# A nanobody interface on a DUF2513 domain-containing protein

## The target and its site

The target was a DUF2513 domain-containing protein from *Bradyrhizobium*; the sequence shown may be only one domain of it. The binder was a nanobody, a single antibody domain that reaches its target mainly through three loops, CDR1, CDR2 and CDR3. Nothing here was measured: the structures were computed, and binding was judged from those predicted complexes and the confidence placed in their interfaces.

Target sequence: MKRNLDLIRRMMQALEQNSDLNGRSSHSCYASELFELPDHSDDELAYNLMQILDEGWLEGEYVEVSGNFIVKRLTADGHDFIDSTKDPDRWEKAKSMAKTASGESLRFVLEAAKGLARAELAKWMGGMLP

Starting nanobody sequence: EVQLVESGGGLVQAGGSLRLSCAASGFTVSDYIIYWYRQAPGKEREWVAAITKSGETGYADSVKGRFTISRDNSKNTVYLQMNSLKPEDTAVYYCNVIVRFDDGPPERYWGQGTQVTVSS

Structure prediction before any mutation:
């Protein structure tokens, strides 16, 4: 099963909207309980959620024997991903840059998106100089 | 207790139609995402369709435009309308749900399956 970068972005945005993921308690769940994304099976959601956990963007773990997850909250790195990839044009450009360099590495997509955001900020700050 | 009972399978000619039913008990179908899966002989079980709590629907590429998932909350039943059937649609069809009661762990449930056979 392959990673789905667009799905991961949508899943991260959905996790930010979930007020139960506030770090006060752990939640045992299947991936489909966290996401109402009808075009994706629980299996596809679970696989991509494991990728999110591997990156350290969500505090939690996969329970291999039962096939469920225990989740708490988004991490600071998870929020950085969401913020850096919020703009659709930046997202598409970051994916394109990552595809050239690494195939579809989540880490490279994030670093590409951060780099694009920094370049935009540098232009804005340079334009403010007398 | 949670039960899912599929029905409506049978033998049909290519190009024909069937409607499968998934009668649920022990939970309310509108409180959970309900899935249809299928498994052909010698193949892995594959996802076919889903209906969300709010009634949004999704389909695997192989069935888009031919299959329609729907729900009747008054009968606590989910349906799969299968049109323009092809021999490659031959499989056992299962409905599936993940249910959580109170503070308990979530549990996945499958129906017994219903056989669909499409002759050429």
């Amino acid at each position: 099963m392959k990673r789905n970068l667009d799905l991961i972005r949508r899943m991260m945005q959905a996790l930010e909207q979930n007020s139960d993921l506030n770090g006060r308690s752990s939640h045992s769940c299947y991936a489909s309980e966290l996401f109402e994304l009808p075009d994706h099976s629980d299996d596809e959601l679970a696989y991509n959620l494991m990728q999110i956990l591997d990156e350290g963007w969500l505090e939690g773990e996969y329970v291999e024997v039962s096939g469920n997850f225990i989740v708490k909250r988004l991490t600071a790195d998870g929020h950085d991903f969401i913020d850096s990839t919020k703009d659709p044009d930046r997202w598409e450009k970051a994916k394109s840059m990552a595809k050239t360099a690494s195939g579809e590495s989540l880490r490279f997509v994030l670093e590409a998106a951060k780099g694009l955001a920094r370049a935009e900020l540098a232009k804005w700050m340079g334009g403010m100089l007398p | 207790e949670v039960q899912l009972v599929e029905s409506g399978g049978g033998l049909v000619q290519a190009g024909g139609s069937l409607r499968l039913s998934c009668a649920a008990s022990g939970f309310t179908v509108s409180d959970y995402i309900i899935y249809w899966y299928r498994q052909a002989p010698g193949k892995e079980r594959e996802w076919v369709a889903a209906i969300t709590k709010s009634g949004e629907t999704g389909y695997a590429d192989s069935v888009k435009g031919r299959f329609t998932i729907s729900r009747d909350n008054s009968k606590n039943t989910v349906y799969l309308q299968m049109n323009s059937l092809k021999p490659e649609d031959t499989a056992v069809y299962y409905c599936n749900v993940i249910v959580r009661f109170d503070d308990g762990p979530p549990e996945r449930y499958w129906g017994q399956g219903t056989q669909v056979t499409v002759s050429s």

Residues are numbered sequentially along each chain, so nanobody positions do not follow a standard antibody scheme.

The target site runs from S28 to D42, with N68 alongside. It combines acidic residues (E33, E36, D39, D42) with less polar surface at Y30, L37 and P38. In the starting model, binder CDR2 residues T52 and K53 met target E36, with T52 also against P38. Binder CDR3 supplied two arginines, R100 facing target E33 and R108 facing target D42, while I98 and P106 lay against Y30 and E33. Binder Y35, in CDR1, rested on target S32. Each design below was built on the incumbent, the best design up to that point.

## CDR2 along E36, P38 and D39

Design 1 carried T57S and G58L, both in CDR2. In the starting model, binder T57 and G58 each made only light contact with target P38 and D39. As I read the prediction, the pair was a loss for binding, and the incumbent stayed. The contacts of the new residues were not reliably placed. One possible reason is bulk: leucine puts a sizeable side chain where glycine had none.

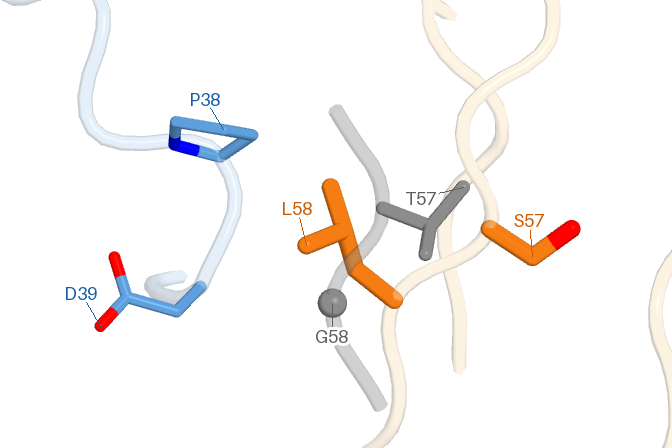
Close-up of G58L and T57S beside target P38 and D39, with the old side chains gray, the new ones orange and the target's residues blue. Dashes in these pictures mark polar contacts in a single prediction; a bond that most other predictions lack is treated as absent in the text.

Design 2 combined T52N, G58L and R100Y. Binder T52 packed against target E36 and P38, G58 grazed P38 and D39, and the R100 side chain hydrogen-bonded to the backbone of S28 while forming a salt bridge with E33. On this target the set was a probable impairment, and it was not carried forward. The model gave no dependable contacts for the replacements. Tyrosine is neutral and cannot supply the salt bridge to E33, which may have contributed.

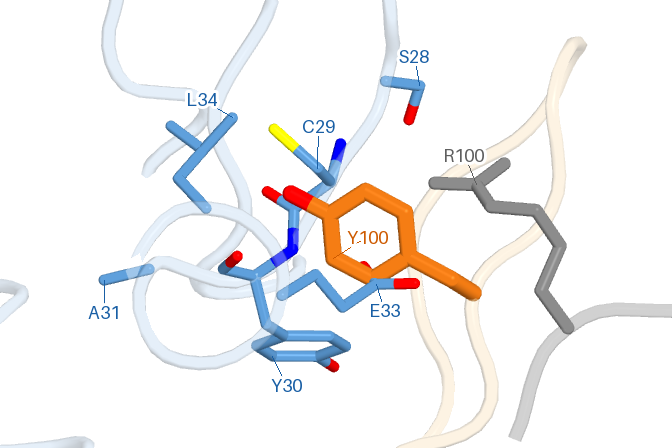
Close-up of R100Y, laid onto the earlier design's pose, near target S28, Y30 and E33.

Design 3 carried Y35W, A50N and P106E. Binder Y35 packed on target S32, A50 lightly touched P38, and P106 nestled against S28, Y30 and E33. Together the substitutions seemed to diminish predicted affinity, and the incumbent was retained. Where the new side chains settled remained uncertain. P106E would bring a negative charge toward acidic E33, a plausible source of repulsion.

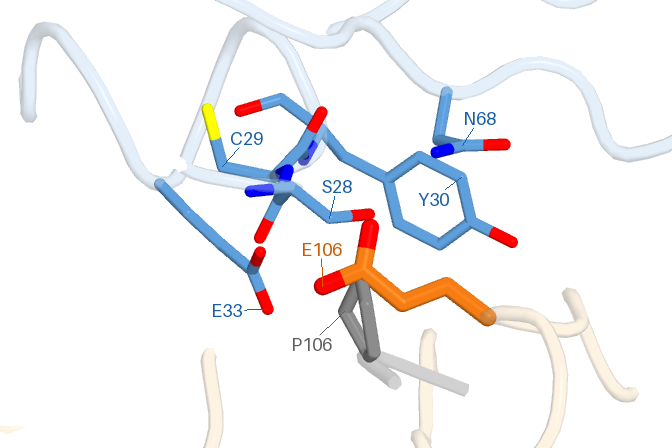
Close-up of P106E with target S28, Y30 and E33.

Design 4 paired A50S with T52L in CDR2. Binder A50 made slight contact with target P38, and T52 packed on E36 and P38. As I read it, the pair was a predicted gain for binding and became the incumbent. S50 and L52 kept the contacts of their predecessors. Elsewhere, Y35 gained a hydrogen bond to S32 and the Y59 backbone gained one to D39, while K53 no longer packed on E36. Leucine's larger nonpolar side chain may suit P38 better than threonine's, though the two substitutions were not separated.

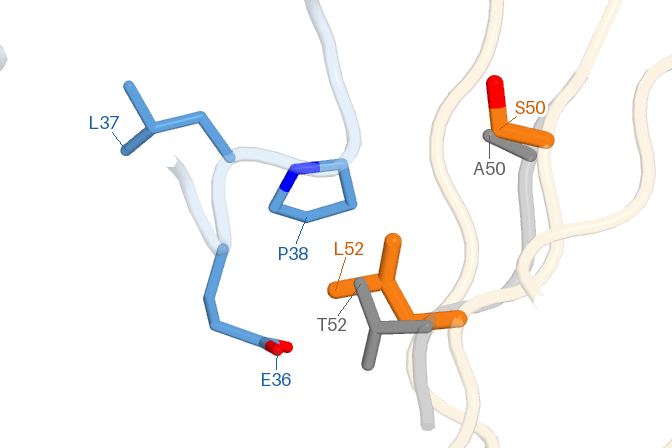
Close-up of T52L and A50S with target E36, L37 and P38.

## CDR3 facing E33 and D42

Design 5 brought E56P, I98T and R100K. In the incumbent, binder E56 brushed target P38, I98 packed on Y30 and D42, and R100 held the S28 backbone and E33. On this target the combination was a probable impairment, and a large one; it was dropped. The replacement contacts could not be resolved. Lysine preserves the positive charge, so charge loss cannot be the explanation at position 100; the more polar threonine at 98 may have weakened nonpolar packing.

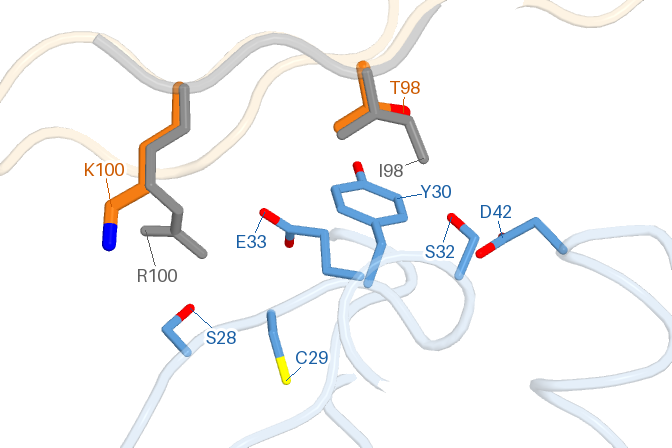
Close-up of R100K and I98T, laid onto the earlier design's pose, with target Y30, E33 and D42 among the residues drawn.

Design 6 joined E56G in CDR2 to F101H in CDR3. Binder E56 only skimmed target P38, and F101 had no stable contact with the target. The pair seemed to diminish predicted affinity, so neither substitution was kept. The new residues were not placed with confidence. With so little contact at either position beforehand, the interface does not explain the result.

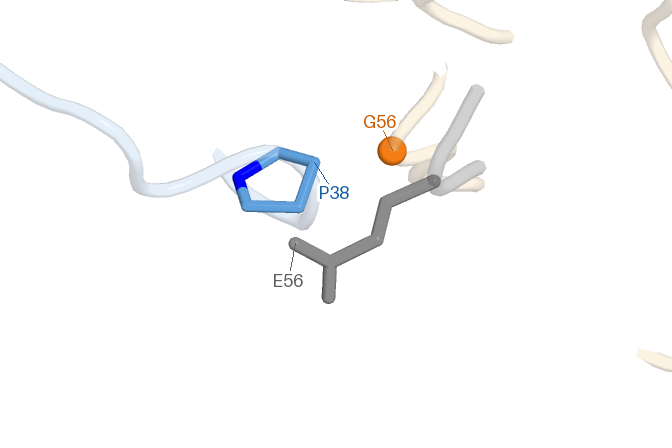
Close-up of E56G beside target P38.

Design 7 tested E56T, R100T and R108T. Besides the slight touch of E56 on target P38, this altered both CDR3 arginines: R100 at S28 and E33, and R108 in its salt bridge with D42. By my reading, the trio was a heavy predicted loss for binding, and the incumbent stood. No trustworthy contacts emerged for the threonines. Removing two positive charges opposite acidic E33 and D42 is a likely contributor.

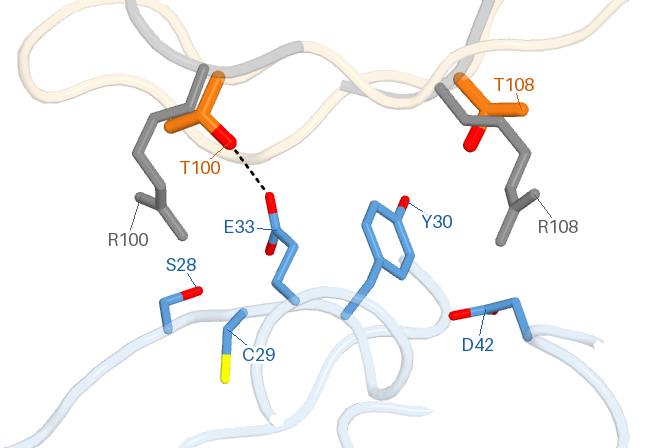
Close-up of R100T and R108T with target S28, E33 and D42 among the residues drawn.

## CDR1 at S32 and the neighboring loops

Design 8 introduced Y35R, T57N and G58R. Binder Y35 hydrogen-bonded to target S32, while T57 and G58 lightly touched P38 and D39. On this target the set was a probable impairment of large size, and it was set aside. The modelled positions of the new side chains were unreliable. Arginine at 58, like the leucine tried there earlier, adds considerable bulk in place of glycine, which may be poorly tolerated.

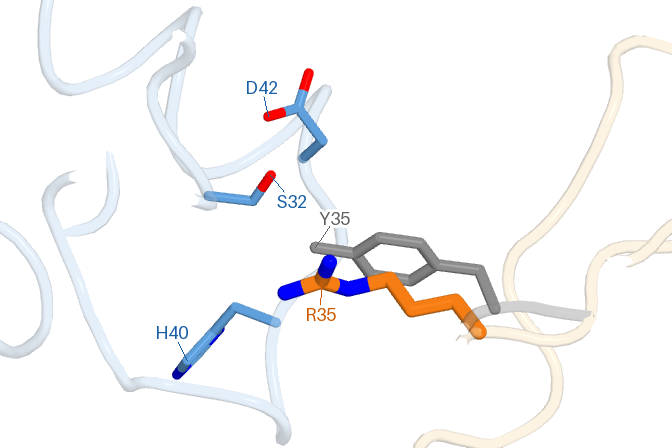
Close-up of Y35R near target S32, H40 and D42.

Design 9 carried K53H, G58K and R100N. Binder K53 touched target E36 only lightly, G58 sat near P38 and D39, and R100 bridged to E33 and the S28 backbone. The trio seemed to diminish predicted affinity strongly, leaving the incumbent in place. Its replacement contacts were not settled. Asparagine is polar but uncharged, so the salt bridge to E33 would be lost.

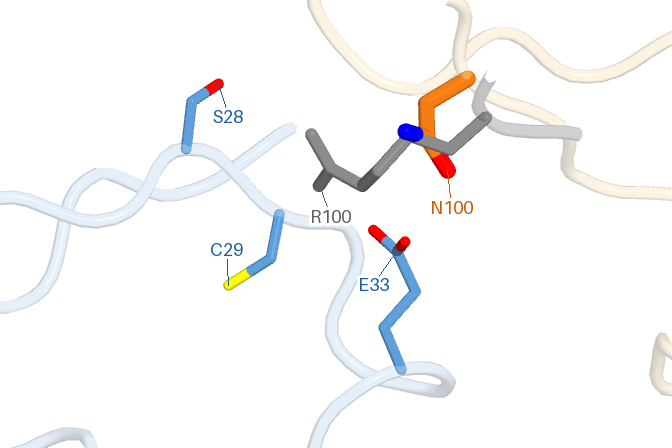
Close-up of R100N, laid onto the earlier design's pose, with target S28, C29 and E33.

Design 10 combined I33F, I98L and R100L. Binder I33 lightly met target S32, I98 packed on Y30 and D42, and R100 engaged E33 and the S28 backbone. I read this as a severe predicted loss for binding, and nothing was carried forward. The model did not commit to contacts for the new residues. Leucine at 100 offers neither charge nor hydrogen bonding toward E33, a probable part of the cost.

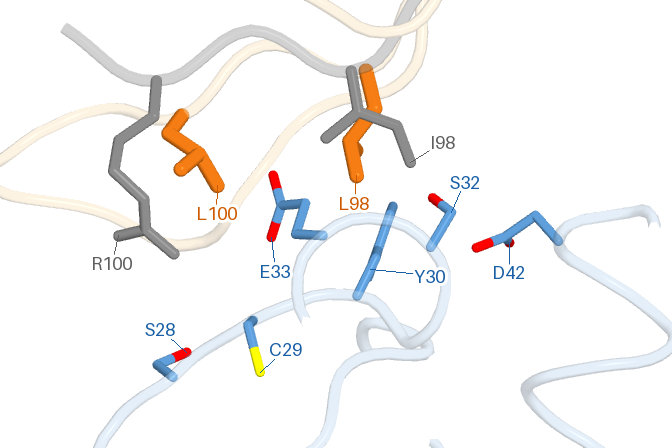
Close-up of I98L and R100L with target Y30, E33 and D42 among the residues drawn.

Design 11 paired Y35P with P106A. Binder Y35 supplied a hydrogen bond to target S32, and P106 packed on C29 and Y30. On this target the pair was a probable impairment, again large, and the incumbent was unchanged. Neither replacement had a reliable placement. Proline lacks tyrosine's hydroxyl and aromatic ring, and alanine offers less surface than proline, so contact may have been lost at both sites.

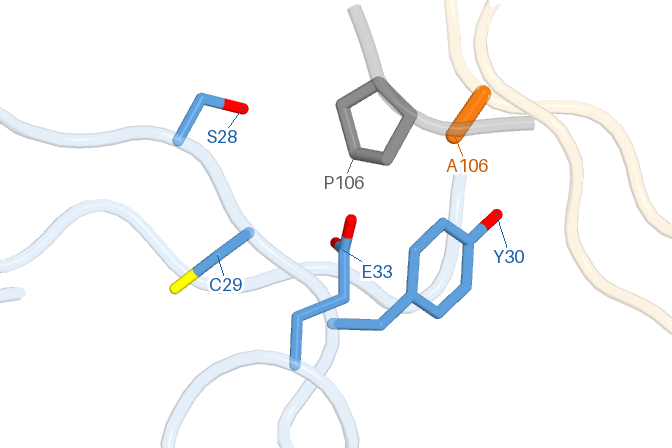
Close-up of P106A with target S28, C29, Y30 and E33.

## Loop substitutions around E36 and S28

Design 12 carried V29I and I33S in CDR1 and E56G in CDR2. Binder V29 had no stable target contact, I33 lightly touched target S32, and E56 lightly touched P38. Together they seemed to enhance predicted affinity, and all three entered the incumbent. I29 and S33 made no steady contact, while G56 still brushed P38. Elsewhere, S54 gained a hydrogen bond to E36 and I98 packed on E33. Those gains may account for the improvement, but which substitution produced them is unclear.

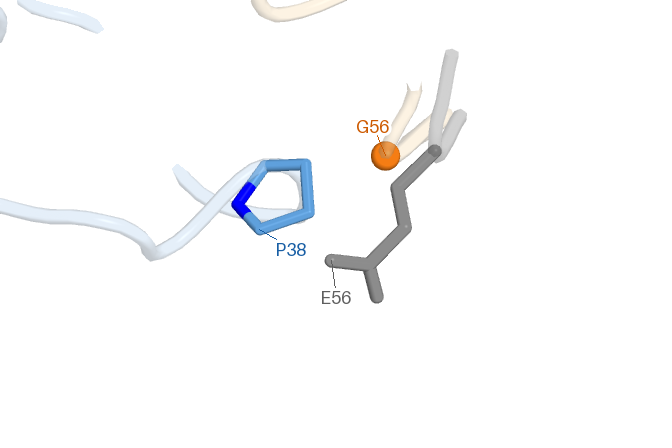
Close-up of E56G beside target P38.

Design 13 combined L52Y, I98Y and P106L. Binder L52 packed on target E36 and P38, I98 on Y30 and E33, and P106 on S28, C29, Y30 and E33. In my reading this was a large predicted loss for binding, and the incumbent remained. The new contacts were not defined with confidence. Three packing residues changed size at once, which may have disturbed their fit.

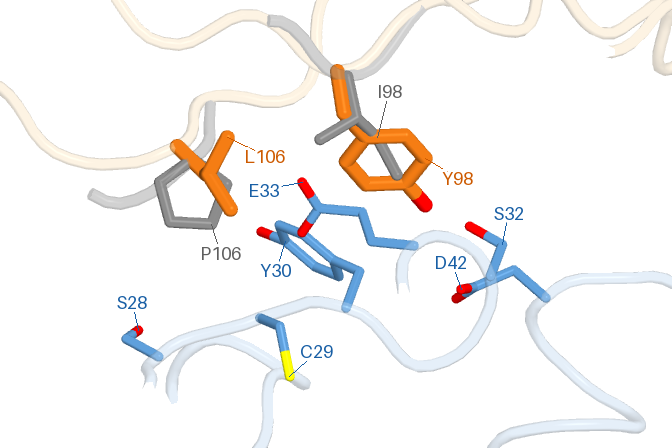
Close-up of P106L and I98Y, laid onto the earlier design's pose, with target S28, Y30 and E33 among the residues drawn.

Design 14 carried G56D and R100H. Binder G56 touched target P38, and R100 held E33 and the S28 backbone. On this target the pair was a probable wash, so the incumbent was kept. H100 hydrogen-bonded to E33 and packed against it, but D56 placed a negative charge near E36, and P106 lost its packing on E33. Histidine's polar side chain may have partly compensated for the missing arginine.

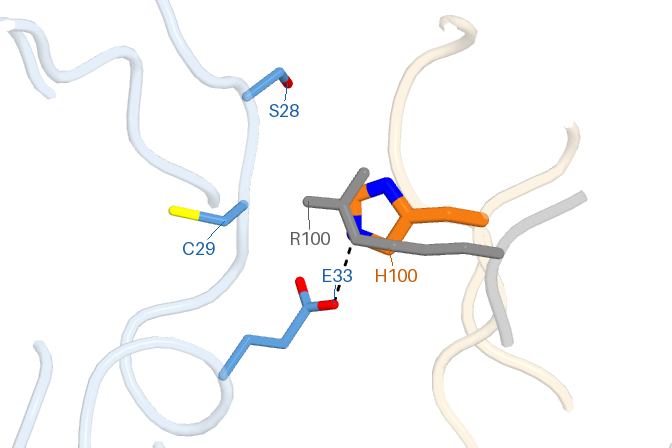
Close-up of R100H with target S28, C29 and E33.

Design 15 tested Y35H, S50T and L52V. Binder Y35 and S50 lightly touched target S32 and P38 respectively, and L52 packed on E36 and P38. The set seemed to diminish predicted affinity sharply and was not adopted. H35 still grazed S32, T50 now packed on P38, and V52 kept both of leucine's contacts. The Y59 backbone hydrogen bond to D39 disappeared, which may have contributed, but the contacts do not fully explain so large a drop.

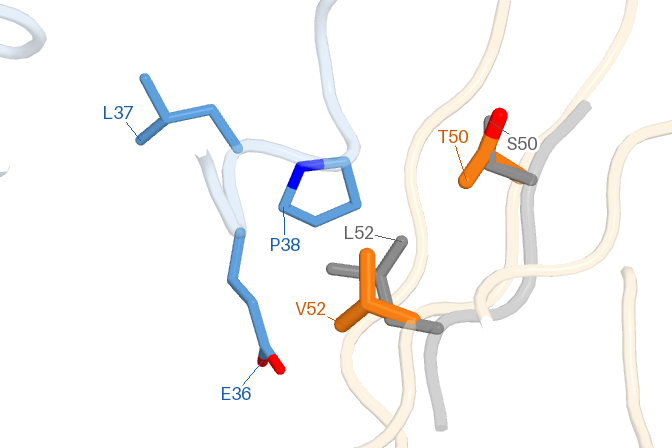
Close-up of L52V and S50T with target E36, L37 and P38.

## The outer contacts and loop supports

Design 16 brought Y35N, Y59H and R108V. Binder Y35 lightly contacted target S32, the Y59 backbone hydrogen-bonded to D39, and R108 formed a salt bridge with D42. I read the trio as a major predicted loss for binding, and the incumbent held. The replacements had no dependable contacts. Valine is uncharged and cannot restore the salt bridge to D42, a likely contributor.

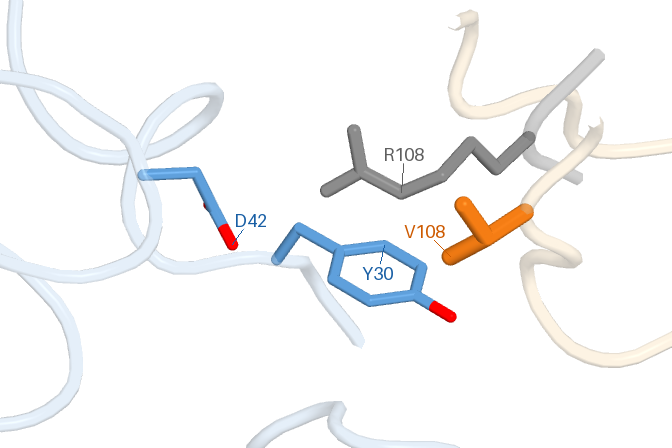
Close-up of R108V with target Y30 and D42.

Design 17 carried I34V in CDR1 and V99L and P105R in CDR3. Binder I34 and V99 had no stable target contact, and P105 only touched target S28. On this target the set was a probable improvement, and all three substitutions joined the incumbent. None of the new residues made steady contact, and P106 lost its packing on E33. The contacts therefore do not explain the gain.

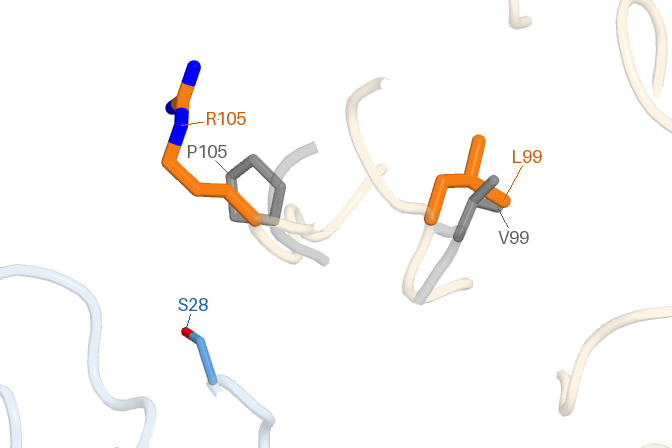
Close-up of P105R and V99L near target S28.

Design 18 paired Y35H with I98L. Binder Y35 both packed on and hydrogen-bonded to target S32, and I98 packed on Y30 and E33. The pair seemed to diminish predicted affinity greatly, and the incumbent was retained. H35 only skimmed S32, L98 packed on Y30 and D42 instead, and P106 lost its contact with C29. Weaker engagement of S32 may be part of the reason.

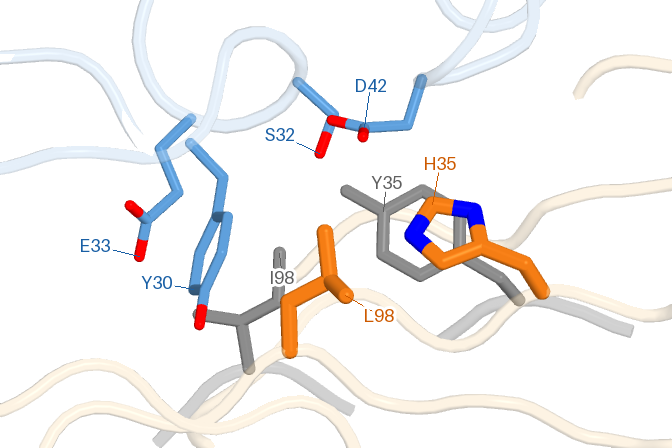
Close-up of I98L and Y35H with target Y30, S32, E33 and D42.

## The best predicted interface

The best design was the one reached at design 17. It was predicted to be far better than the start, with moderate confidence in its interface, and combined V29I, I33S, I34V, A50S, T52L, E56G, V99L and P105R.

Best design sequence: EVQLVESGGGLVQAGGSLRLSCAASGFTISDYSVYWYRQAPGKEREWVASILKSGGTGYADSVKGRFTISRDNSKNTVYLQMNSLKPEDTAVYYCNVILRFDDGRPERYWGQGTQVTVSS

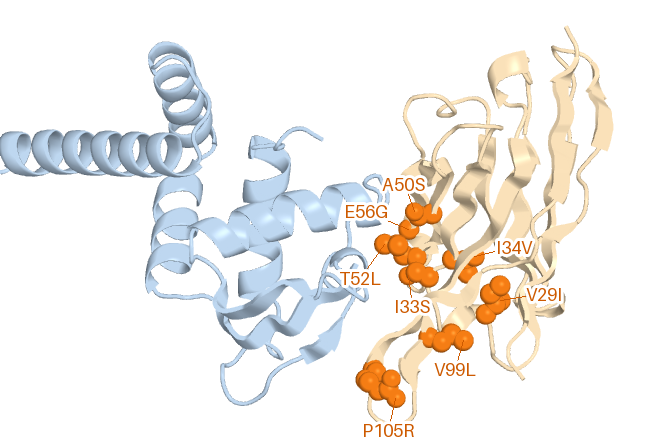
The whole final complex, with the target pale blue, the binder pale orange and the side chains that differ from the start shown as orange spheres.

## What this target wants from a binder

The predictions favor positive charge opposite the acidic residues. Binder R100 faces target E33 and the S28 backbone, and R108 faces D42. Every uncharged replacement tried at either position, apart from histidine at 100, came with a loss. Histidine held level, and lysine fared badly despite its charge, so arginine remains the favored choice. Because every design changed several residues, these are tendencies rather than isolated effects.

Between the arginines, the predictions favor keeping I98 against Y30 and E33, and P106 along S28, C29 and Y30. Threonine, leucine and tyrosine at 98, and glutamate, alanine and leucine at 106, all appeared in losing sets. Y35 is favored at S32, where none of its replacements accompanied a gain.

In CDR2, leucine at 52 is favored against E36 and P38, with small serine at 50; valine and tyrosine at 52 came with large losses, though in company. Bulky side chains at 58 are best avoided, since glycine outlasted leucine, arginine and lysine. Glycine at 56 belongs to the best design but also appeared in a losing pair, so its own value is unsettled. Finally, the supporting changes at 29, 33, 34, 99 and 105 accompanied gains without steady contacts in the resulting models, a reminder that a predicted benefit need not come from a residue touching the target.